The starting design was a helical minibinder of 63 residues, set against a DUF47 family protein from a Candidatus Bathyarchaeota archaeon. All structures and effects described here came from computation, and none was measured in an experiment.

Target sequence: MILPSLPKMLQDATGGGYAEYFKKIGEILMNIGMIVEGLGSSQAKSISLLISKHNSLIGDIVKSIASVSIEEASRLVVLAGLFLNLKRAIEALDAISFLFEGGEEPVESQRKNVKEASEILLKAFGNLEAGRERELDEVLSKFKLLKMTLGGVDRIRSNTLAILIYKMAYNGYCAARVARGLV

Starting binder sequence: MLSKEEVKEILIEYDPSLAELFKNKRKQKIFEVFFEEFDESGDDFLDSEEVNDLLIQVYHLFK

This is the structural model for those sequences.
């Protein structure tokens, strides 16, 4: 199943209300970008608010599953799964933010790698609604490159920050795979 | 194989100072991020090698 039709699948299940979910994703993605740019600063962080807002969104989707037809419910389950990938990425970002709240600023290579992970997320989730194959294929390629930059699986598992960067980007990769039909 | 709660108990037995980590909701959530990463099977259980790897990351993160 190719998720380029995800907006179409969801329109029948929600009566056209699915667009509100994608607007909320867009707001979350913008906030992720701002948090990444501010790593190591003393700026007030709102990651806990982001997580709470996103949990509420997932809860609304899950609640809707119980009130629709079985066919419609299967479409909402796919959407809920994609939003759980985004939740896991936000939680990884929270852990990254925690690492730098002790007053240590990220060095240039660390900033670059966190930023690349966030760009993977932004492109993956920002293109789910449109289902643009080329942009989603680019996500897959960018994730493979980032994984190599971090030193591959064995090196990643021995480095705390690399684990978190990998986990953040991996959830974008997973979402892009689902959207591309590459399960 | 050890459940998430059993892993917490073992970590606290190994280093009692880690008990404070699990009383802080944010730190608890961060611990869960790493627990999930080392749970290769996805069944919410870790083997002893995975627990050891997790302990290393807990020290790097919270030390």
């Amino acid at each position: 199943m190719i998720l380029p039709s995800l907006p179409k699948m969801l329109q029948d299940a929600t009566g056209g209300g699915y667009a509100e979910y994608f607007k909320k994703i867009g707001e979350i993605l913008m906030n992720i970008g701002m948090i990444v740019e501010g790593l190591g600063s003393s700026q007030a962080k709102s990651i806990s608010l982001l997580i709470s807002k996103h949990n509420s969104l997932i809860g609304d989707i899950v609640k809707s599953i119980a009130s629709v037809s079985i066919e419609e419910a299967s479409r909402l389950v796919v959407l809920a799964g994609l939003f759980l990938n985004l939740k896991r990425a936000i939680e990884a970002l929270d852990a990254i933010s925690f690492l730098f709240e002790g007053g240590e600023e990220p060095v240039e290579s660390q900033r670059k790698n966190v930023k690349e992970a966030s760009e993977i997320l932004l492109k993956a989730f920002g293109n789910l609604e449109a289902g643009r194959e080329r942009e989603l294929d680019e996500v897959l390629s960018k994730f493979k490159l980032l994984k190599m930059t971090l030193g591959g699986v064995d090196r990643i598992r021995s480095n705390t920050l690399a684990i978190l960067i990998y986990k953040m980007a991996y959830n974008g990769y997973c979402a892009a795979r689902v959207a591309r039909g590459l399960v | 194989m050890l459940s998430k709660e059993e892993v917490k108990e073992i970590l606290i037995e190994y280093d009692p100072s880690l008990a404070e980590l699990f009383k802080n909701k944010r730190k608890q959530k961060i611990f869960e991020v790493f627990f999930e990463e080392f749970d290769e099977s996805g069944d919410d259980f870790l083997d002893s090698e995975e627990v050891n790897d997790l302990l290393i990351q807990v020290y790097h993160l919270f030390k």

The binder faced the target with its third and fourth helices, covering two stretches of largely helical surface. One ran from the target's Glu91 to Glu101, with acidic residues around Ala95 and Phe98. The other ran from Ile156 to Lys167, where Thr160, Ile163 and Leu164 lay between the positive charges of Arg157 and Lys167.

## Variant 1: Glu37Arg

Glu37, on the binder's third helix, lay against the target's Ile163 and formed a salt bridge with Lys167. Replacing it with arginine sharply reduced predicted binding, and the starting design remained the running best. No reliable binding pose emerged. The substitution probably turned an attraction into a repulsion, bringing a positive charge close to the target's Lys167 and Arg157.

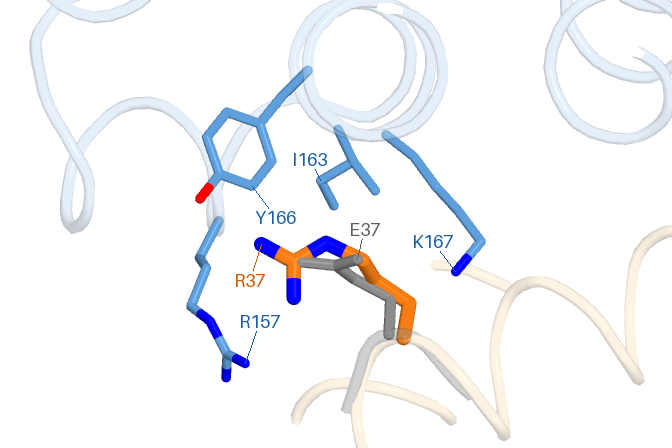
Glu37Arg overlaid on the earlier pose near Arg157, Ile163, Tyr166 and Lys167, with the old side chain in gray, the new one in orange and target residues in blue. In every panel, a dashed line is a polar contact in that particular model; the description keeps to bonds found in a majority of the models.

## Variant 2: Phe62Met

Near the end of the fourth helix, the binder's Phe62 rested on the target's Phe98. Methionine here was predicted to be very harmful and was not kept. The complex could not be modelled with confidence. Although methionine is also hydrophobic, its flexible chain may be a poor substitute for a rigid ring meeting another ring.

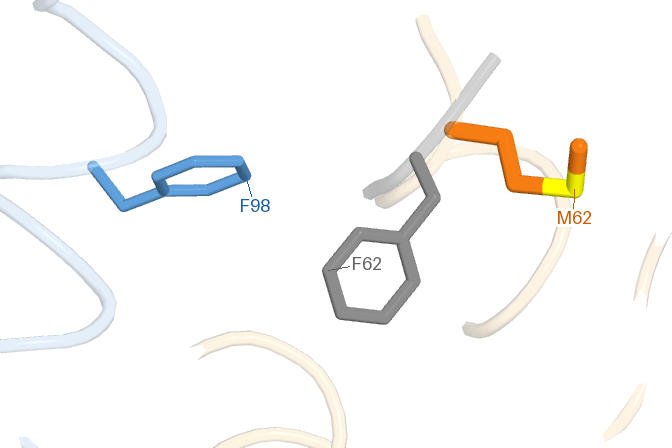
Phe62Met beside the target's Phe98.

## Variant 3: Gln57His

Gln57, also on the fourth helix, made hydrogen bonds to the target's Thr160, including its backbone, and touched Ile163. With histidine in its place, predicted binding was greatly improved, and this variant became the running best.

His57 retained a hydrogen bond to Thr160, formed one to the backbone of Arg157, and fitted against Ser158, Asn159, Thr160 and Ile163. The binder's His60 also settled onto Thr160. Histidine combines a flat packing surface with nitrogens that can form hydrogen bonds, which seems to suit this polar stretch around a short target loop.

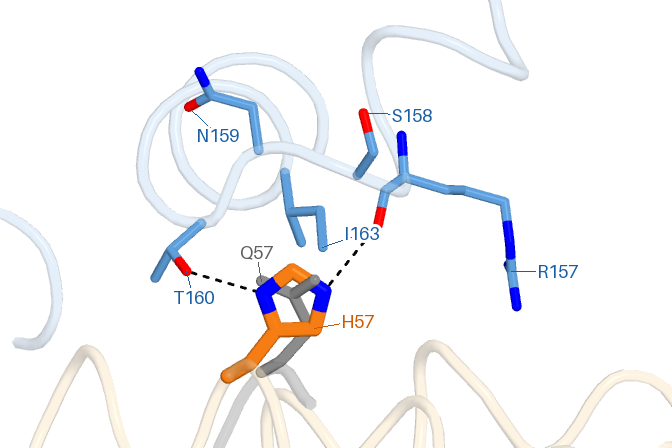
Gln57His with the target's Arg157, Ser158, Asn159, Thr160 and Ile163.

## Variant 4: Arg26Lys

From the third helix, the binder's Arg26 formed salt bridges with the target's Asp94 and Glu101 while leaning on Phe98. Lysine, which carries the same charge, caused a large drop in predicted binding and was discarded. The variant had no dependable pose. Arginine's broad, flat guanidinium group can engage separate acids and lie against an aromatic ring, a combination that lysine's shorter reach and single amino group probably could not reproduce.

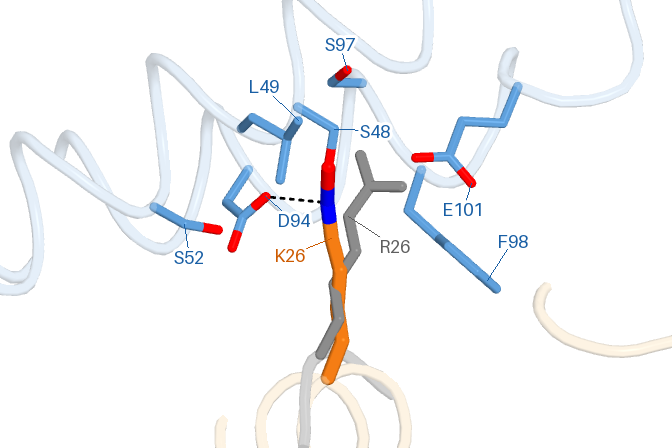
Arg26Lys among target residues including Asp94, Phe98 and Glu101.

## Variant 5: Phe34Leu

The binder's Phe34, in the third helix, covered the target's Thr160, Ile163 and Leu164. A change to leucine was predicted to be harmful, so phenylalanine stayed. Leu34 only grazed Thr160 and Leu164. Elsewhere, the binder's Glu40 gained contact with Arg157 and its Leu61 with Phe98, but these apparently did not make up for a smaller side chain leaving the patch underfilled.

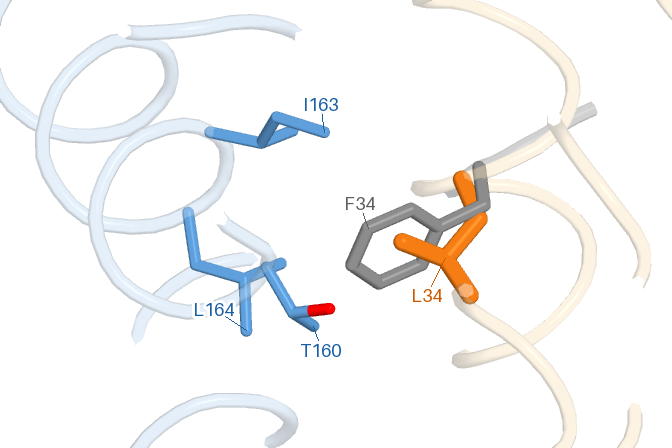
Phe34Leu next to the target's Thr160, Ile163 and Leu164.

## Variant 6: Val33Ile

The neighbouring Val33 touched both stretches of the target, at Glu91 and Lys167. Isoleucine improved predicted binding and joined His57 in the running best. Ile33 had the same partners, while the binder's Glu40 came to rest against Arg157. The contacts alone do little to explain the gain, though the extra carbon may have fitted more snugly against the nonpolar stems of the charged target side chains.

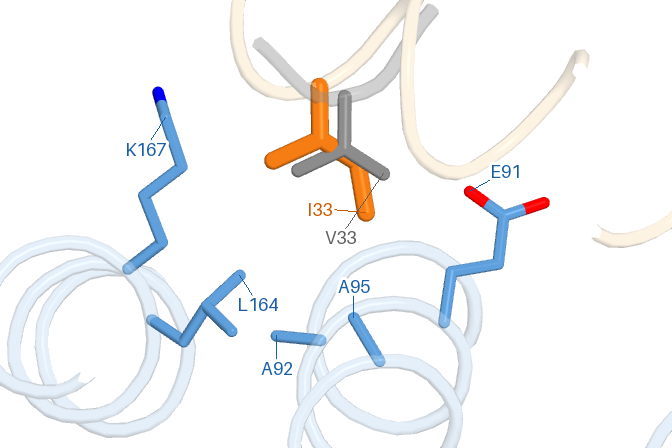
Val33Ile with the target's Glu91, Ala92, Ala95, Leu164 and Lys167.

## Variant 7: Ile33Ala

The next substitution put alanine in place of the new Ile33, which lay against the target's Glu91 and Lys167. Predicted binding was greatly reduced, and isoleucine was retained. No convincing pose was found. Taken together, alanine, valine and isoleucine suggest that this position needs enough hydrophobic bulk to fill the space between the target's helices.

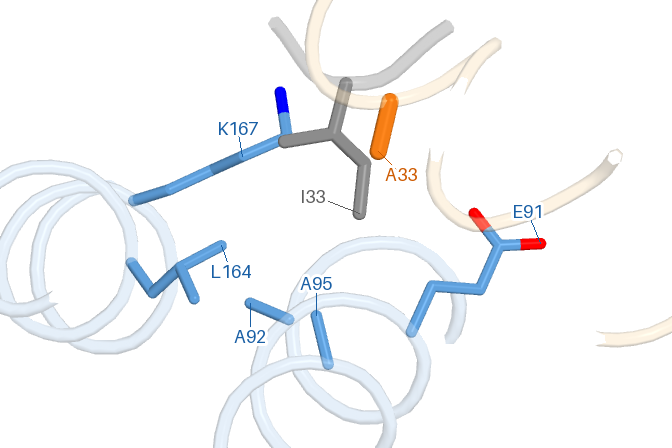
Ile33Ala near the target's Glu91, Ala92, Ala95, Leu164 and Lys167.

## Variant 8: His57Phe

The binder's His57 was hydrogen bonded to Thr160 and the Arg157 backbone, and nestled along the target loop. Exchanging it for phenylalanine was predicted to be highly harmful, leaving the running best as it was. The binder could no longer be placed with confidence. Phenylalanine offers a somewhat larger ring but cannot make those hydrogen bonds. Glutamine and histidine both can, so polarity probably matters here as well as shape.

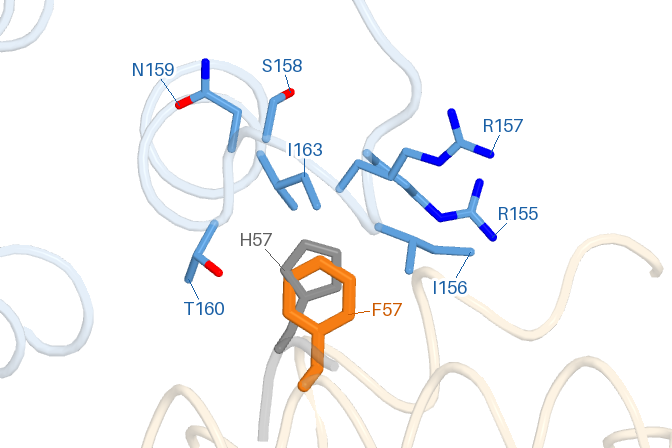
His57Phe beside the target segment from Arg155 to Thr160, with Ile163.

## Variant 9: Ile30Tyr

Ile30, on the binder's third helix, sat against the target's Ala95 and Phe98. Tyrosine at this position strongly reduced predicted binding and was not carried forward.

Tyr30 kept both contacts and added packing and a hydrogen bond with Asp94. The binder's Ile33 also reached Leu164, and Leu61 reached Phe98 and Leu99. However, Arg26 came away from the target's Phe98 and Ala44, and the binder's Lys29 lost its salt bridge to Glu91. The bulky ring seems to have made its own contacts at the expense of its neighbours.

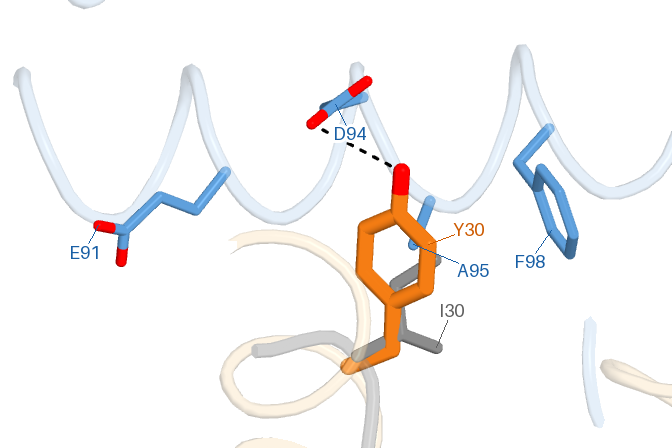
Ile30Tyr with the target's Glu91, Asp94, Ala95 and Phe98.

## Variant 10: Phe34Leu alongside Ile33

Leucine was tried again at position 34, this time with isoleucine next door. Phe34 still covered the target's Thr160, Ile163 and Leu164. The substitution was predicted to be very harmful, more so than before, and was again dropped.

Leu34 held on to Ile163 alone. The binder's Ile33 traded Glu91 for Leu164, Glu37 gained packing on Arg157, and Arg26 lost packing on Asp94 and Ala44. Removing the ring may have let the helix shift, disturbing contacts well beyond the substitution.

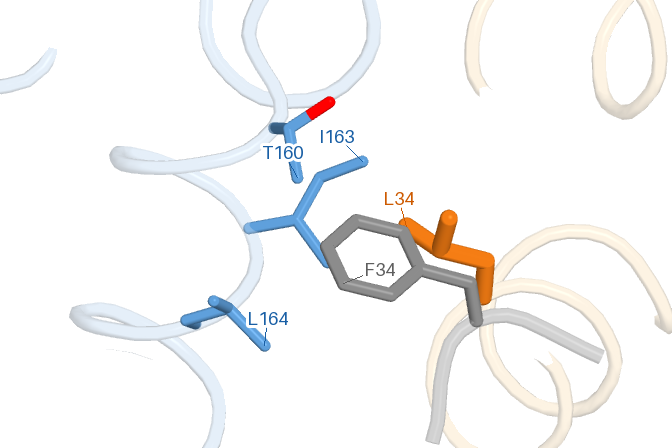
Phe34Leu in the Ile33 background, with the target's Thr160, Ile163 and Leu164.

## Variant 11: Phe38Trp

In the running best, Phe38 of the third helix touched the target's Ile163. Predicted binding fell steeply with tryptophan, so Phe38 was kept. There was no trustworthy pose to inspect. The larger double ring may have crowded either the target or the binder's own core.

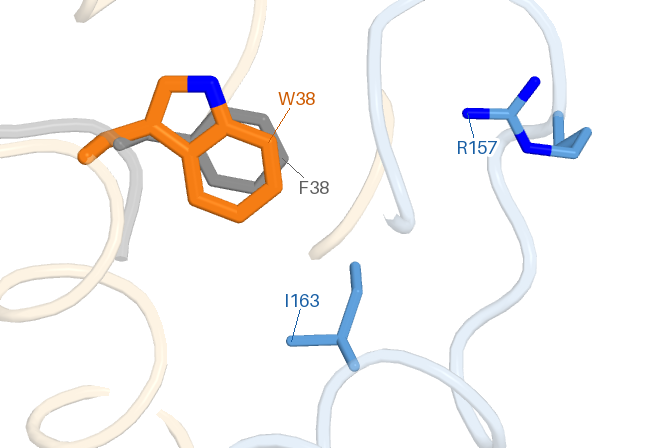
Phe38Trp near the target's Arg157 and Ile163.

## Variant 12: Glu37Phe

By this point the binder's Glu37 had salt bridges to the target's Arg157 and Lys167, packing against Ile163 and Lys167, and a hydrogen bond from its backbone to Arg157. Phenylalanine was predicted to be helpful, and it entered the running best with Ile33 and His57.

Phe37 spread across Ile156, Arg157, Ile163, Tyr166 and Lys167. The binder's Asp53 formed a salt bridge with Arg157, while Glu40 lost its packing there and Arg26 left Ala44. Burying this broader surface probably outweighed the lost salt bridges, which are often worth little when exposed to water. Unlike arginine, a neutral ring can also sit comfortably beside positive charges.

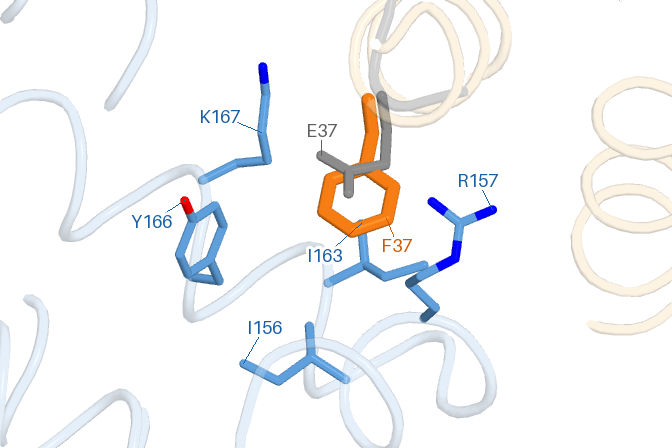
Glu37Phe with the target's Ile156, Arg157, Ile163, Tyr166 and Lys167.

## Variant 13: Leu54Val

Leu54, in the binder's fourth helix, had no consistent contact with the target. Valine reduced predicted binding and was set aside. Val54 also stayed clear of the target, and the binder's Leu61 gained contact with Leu99, so the interface does not explain the loss. Valine is smaller and less suited to helices, and may have weakened the fold supporting the binding surface.

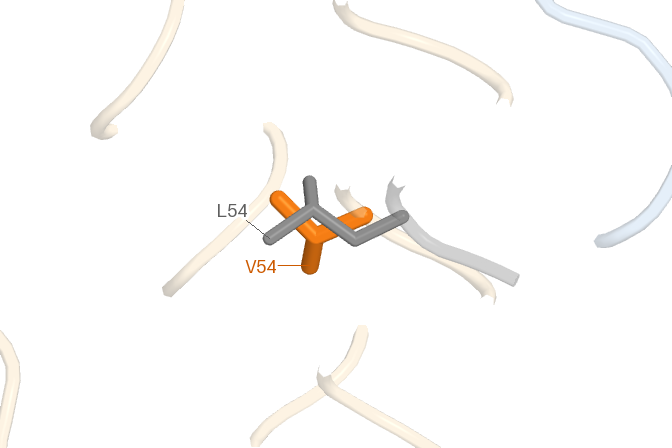
Leu54Val, with no target residue close enough to be drawn.

## Variant 14: Arg26Leu

The binder's Arg26 still linked the target's Asp94 and Glu101 and lay on Phe98. With leucine there, predicted binding was much reduced, and the running best stood. Leu26 touched Asp94 and Phe98, and the binder's Leu61 reached Leu99, but the salt bridges from position 26 were gone. Hydrophobic contact alone appears insufficient in this acidic patch.

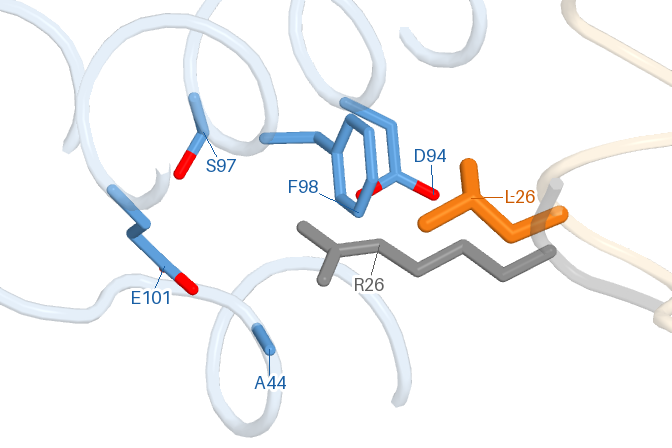
Arg26Leu among target residues including Asp94, Phe98 and Glu101.

## Variant 15: Arg26Ser

Serine was then tried in place of the same arginine, the partner of the target's Asp94, Phe98 and Glu101. This substitution was predicted to be severely harmful and was not adopted. Ser26 made no lasting contact with the target, presumably because it was too short. The results for lysine, leucine and serine together suggest that the site needs arginine's combination of charge, reach and shape.

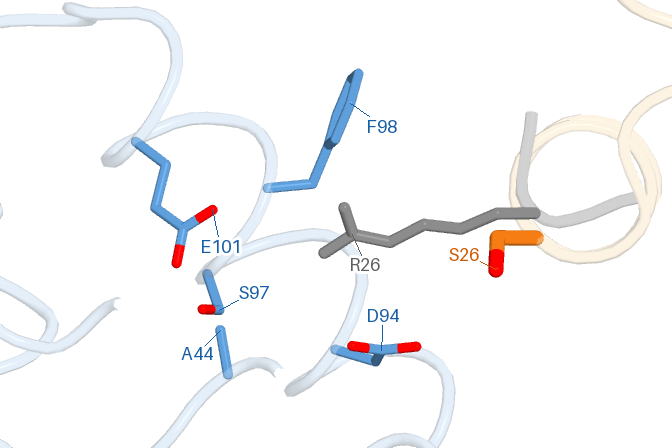
Arg26Ser near the target's Ala44, Asp94, Ser97, Phe98 and Glu101.

## The final design

The best design overall was variant 12, carrying Val33Ile/Glu37Phe/Gln57His. Its interface was modelled with confidence, and its predicted binding was greatly improved over the start.

Final binder sequence: MLSKEEVKEILIEYDPSLAELFKNKRKQKIFEIFFEFFDESGDDFLDSEEVNDLLIHVYHLFK

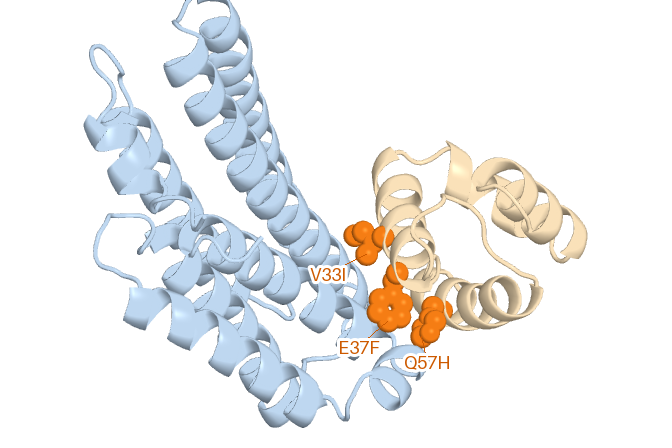
The whole final complex, with the target in pale blue, the binder in pale orange and the side chains that differ from the start as orange spheres.

Around the target's Asp94, Phe98 and Glu101, the predictions favored arginine at binder position 26, with a compact isoleucine at 30 and phenylalanine at 62 against Phe98. Between Glu91 and Lys167, they favored the bulk of isoleucine at 33. Around Ile163, they favored phenylalanines at 34, 37 and 38, while the loop near Thr160 was best matched by histidine at 57, able both to pack and to form hydrogen bonds.

The changes to avoid, on these predictions, were replacing Arg26 even with lysine, putting a positive charge at 37, and removing the polar groups at 57. Size mattered in both directions: smaller side chains were disfavored at 33, 34 and the noncontacting position 54, as were larger rings at 30 and 38.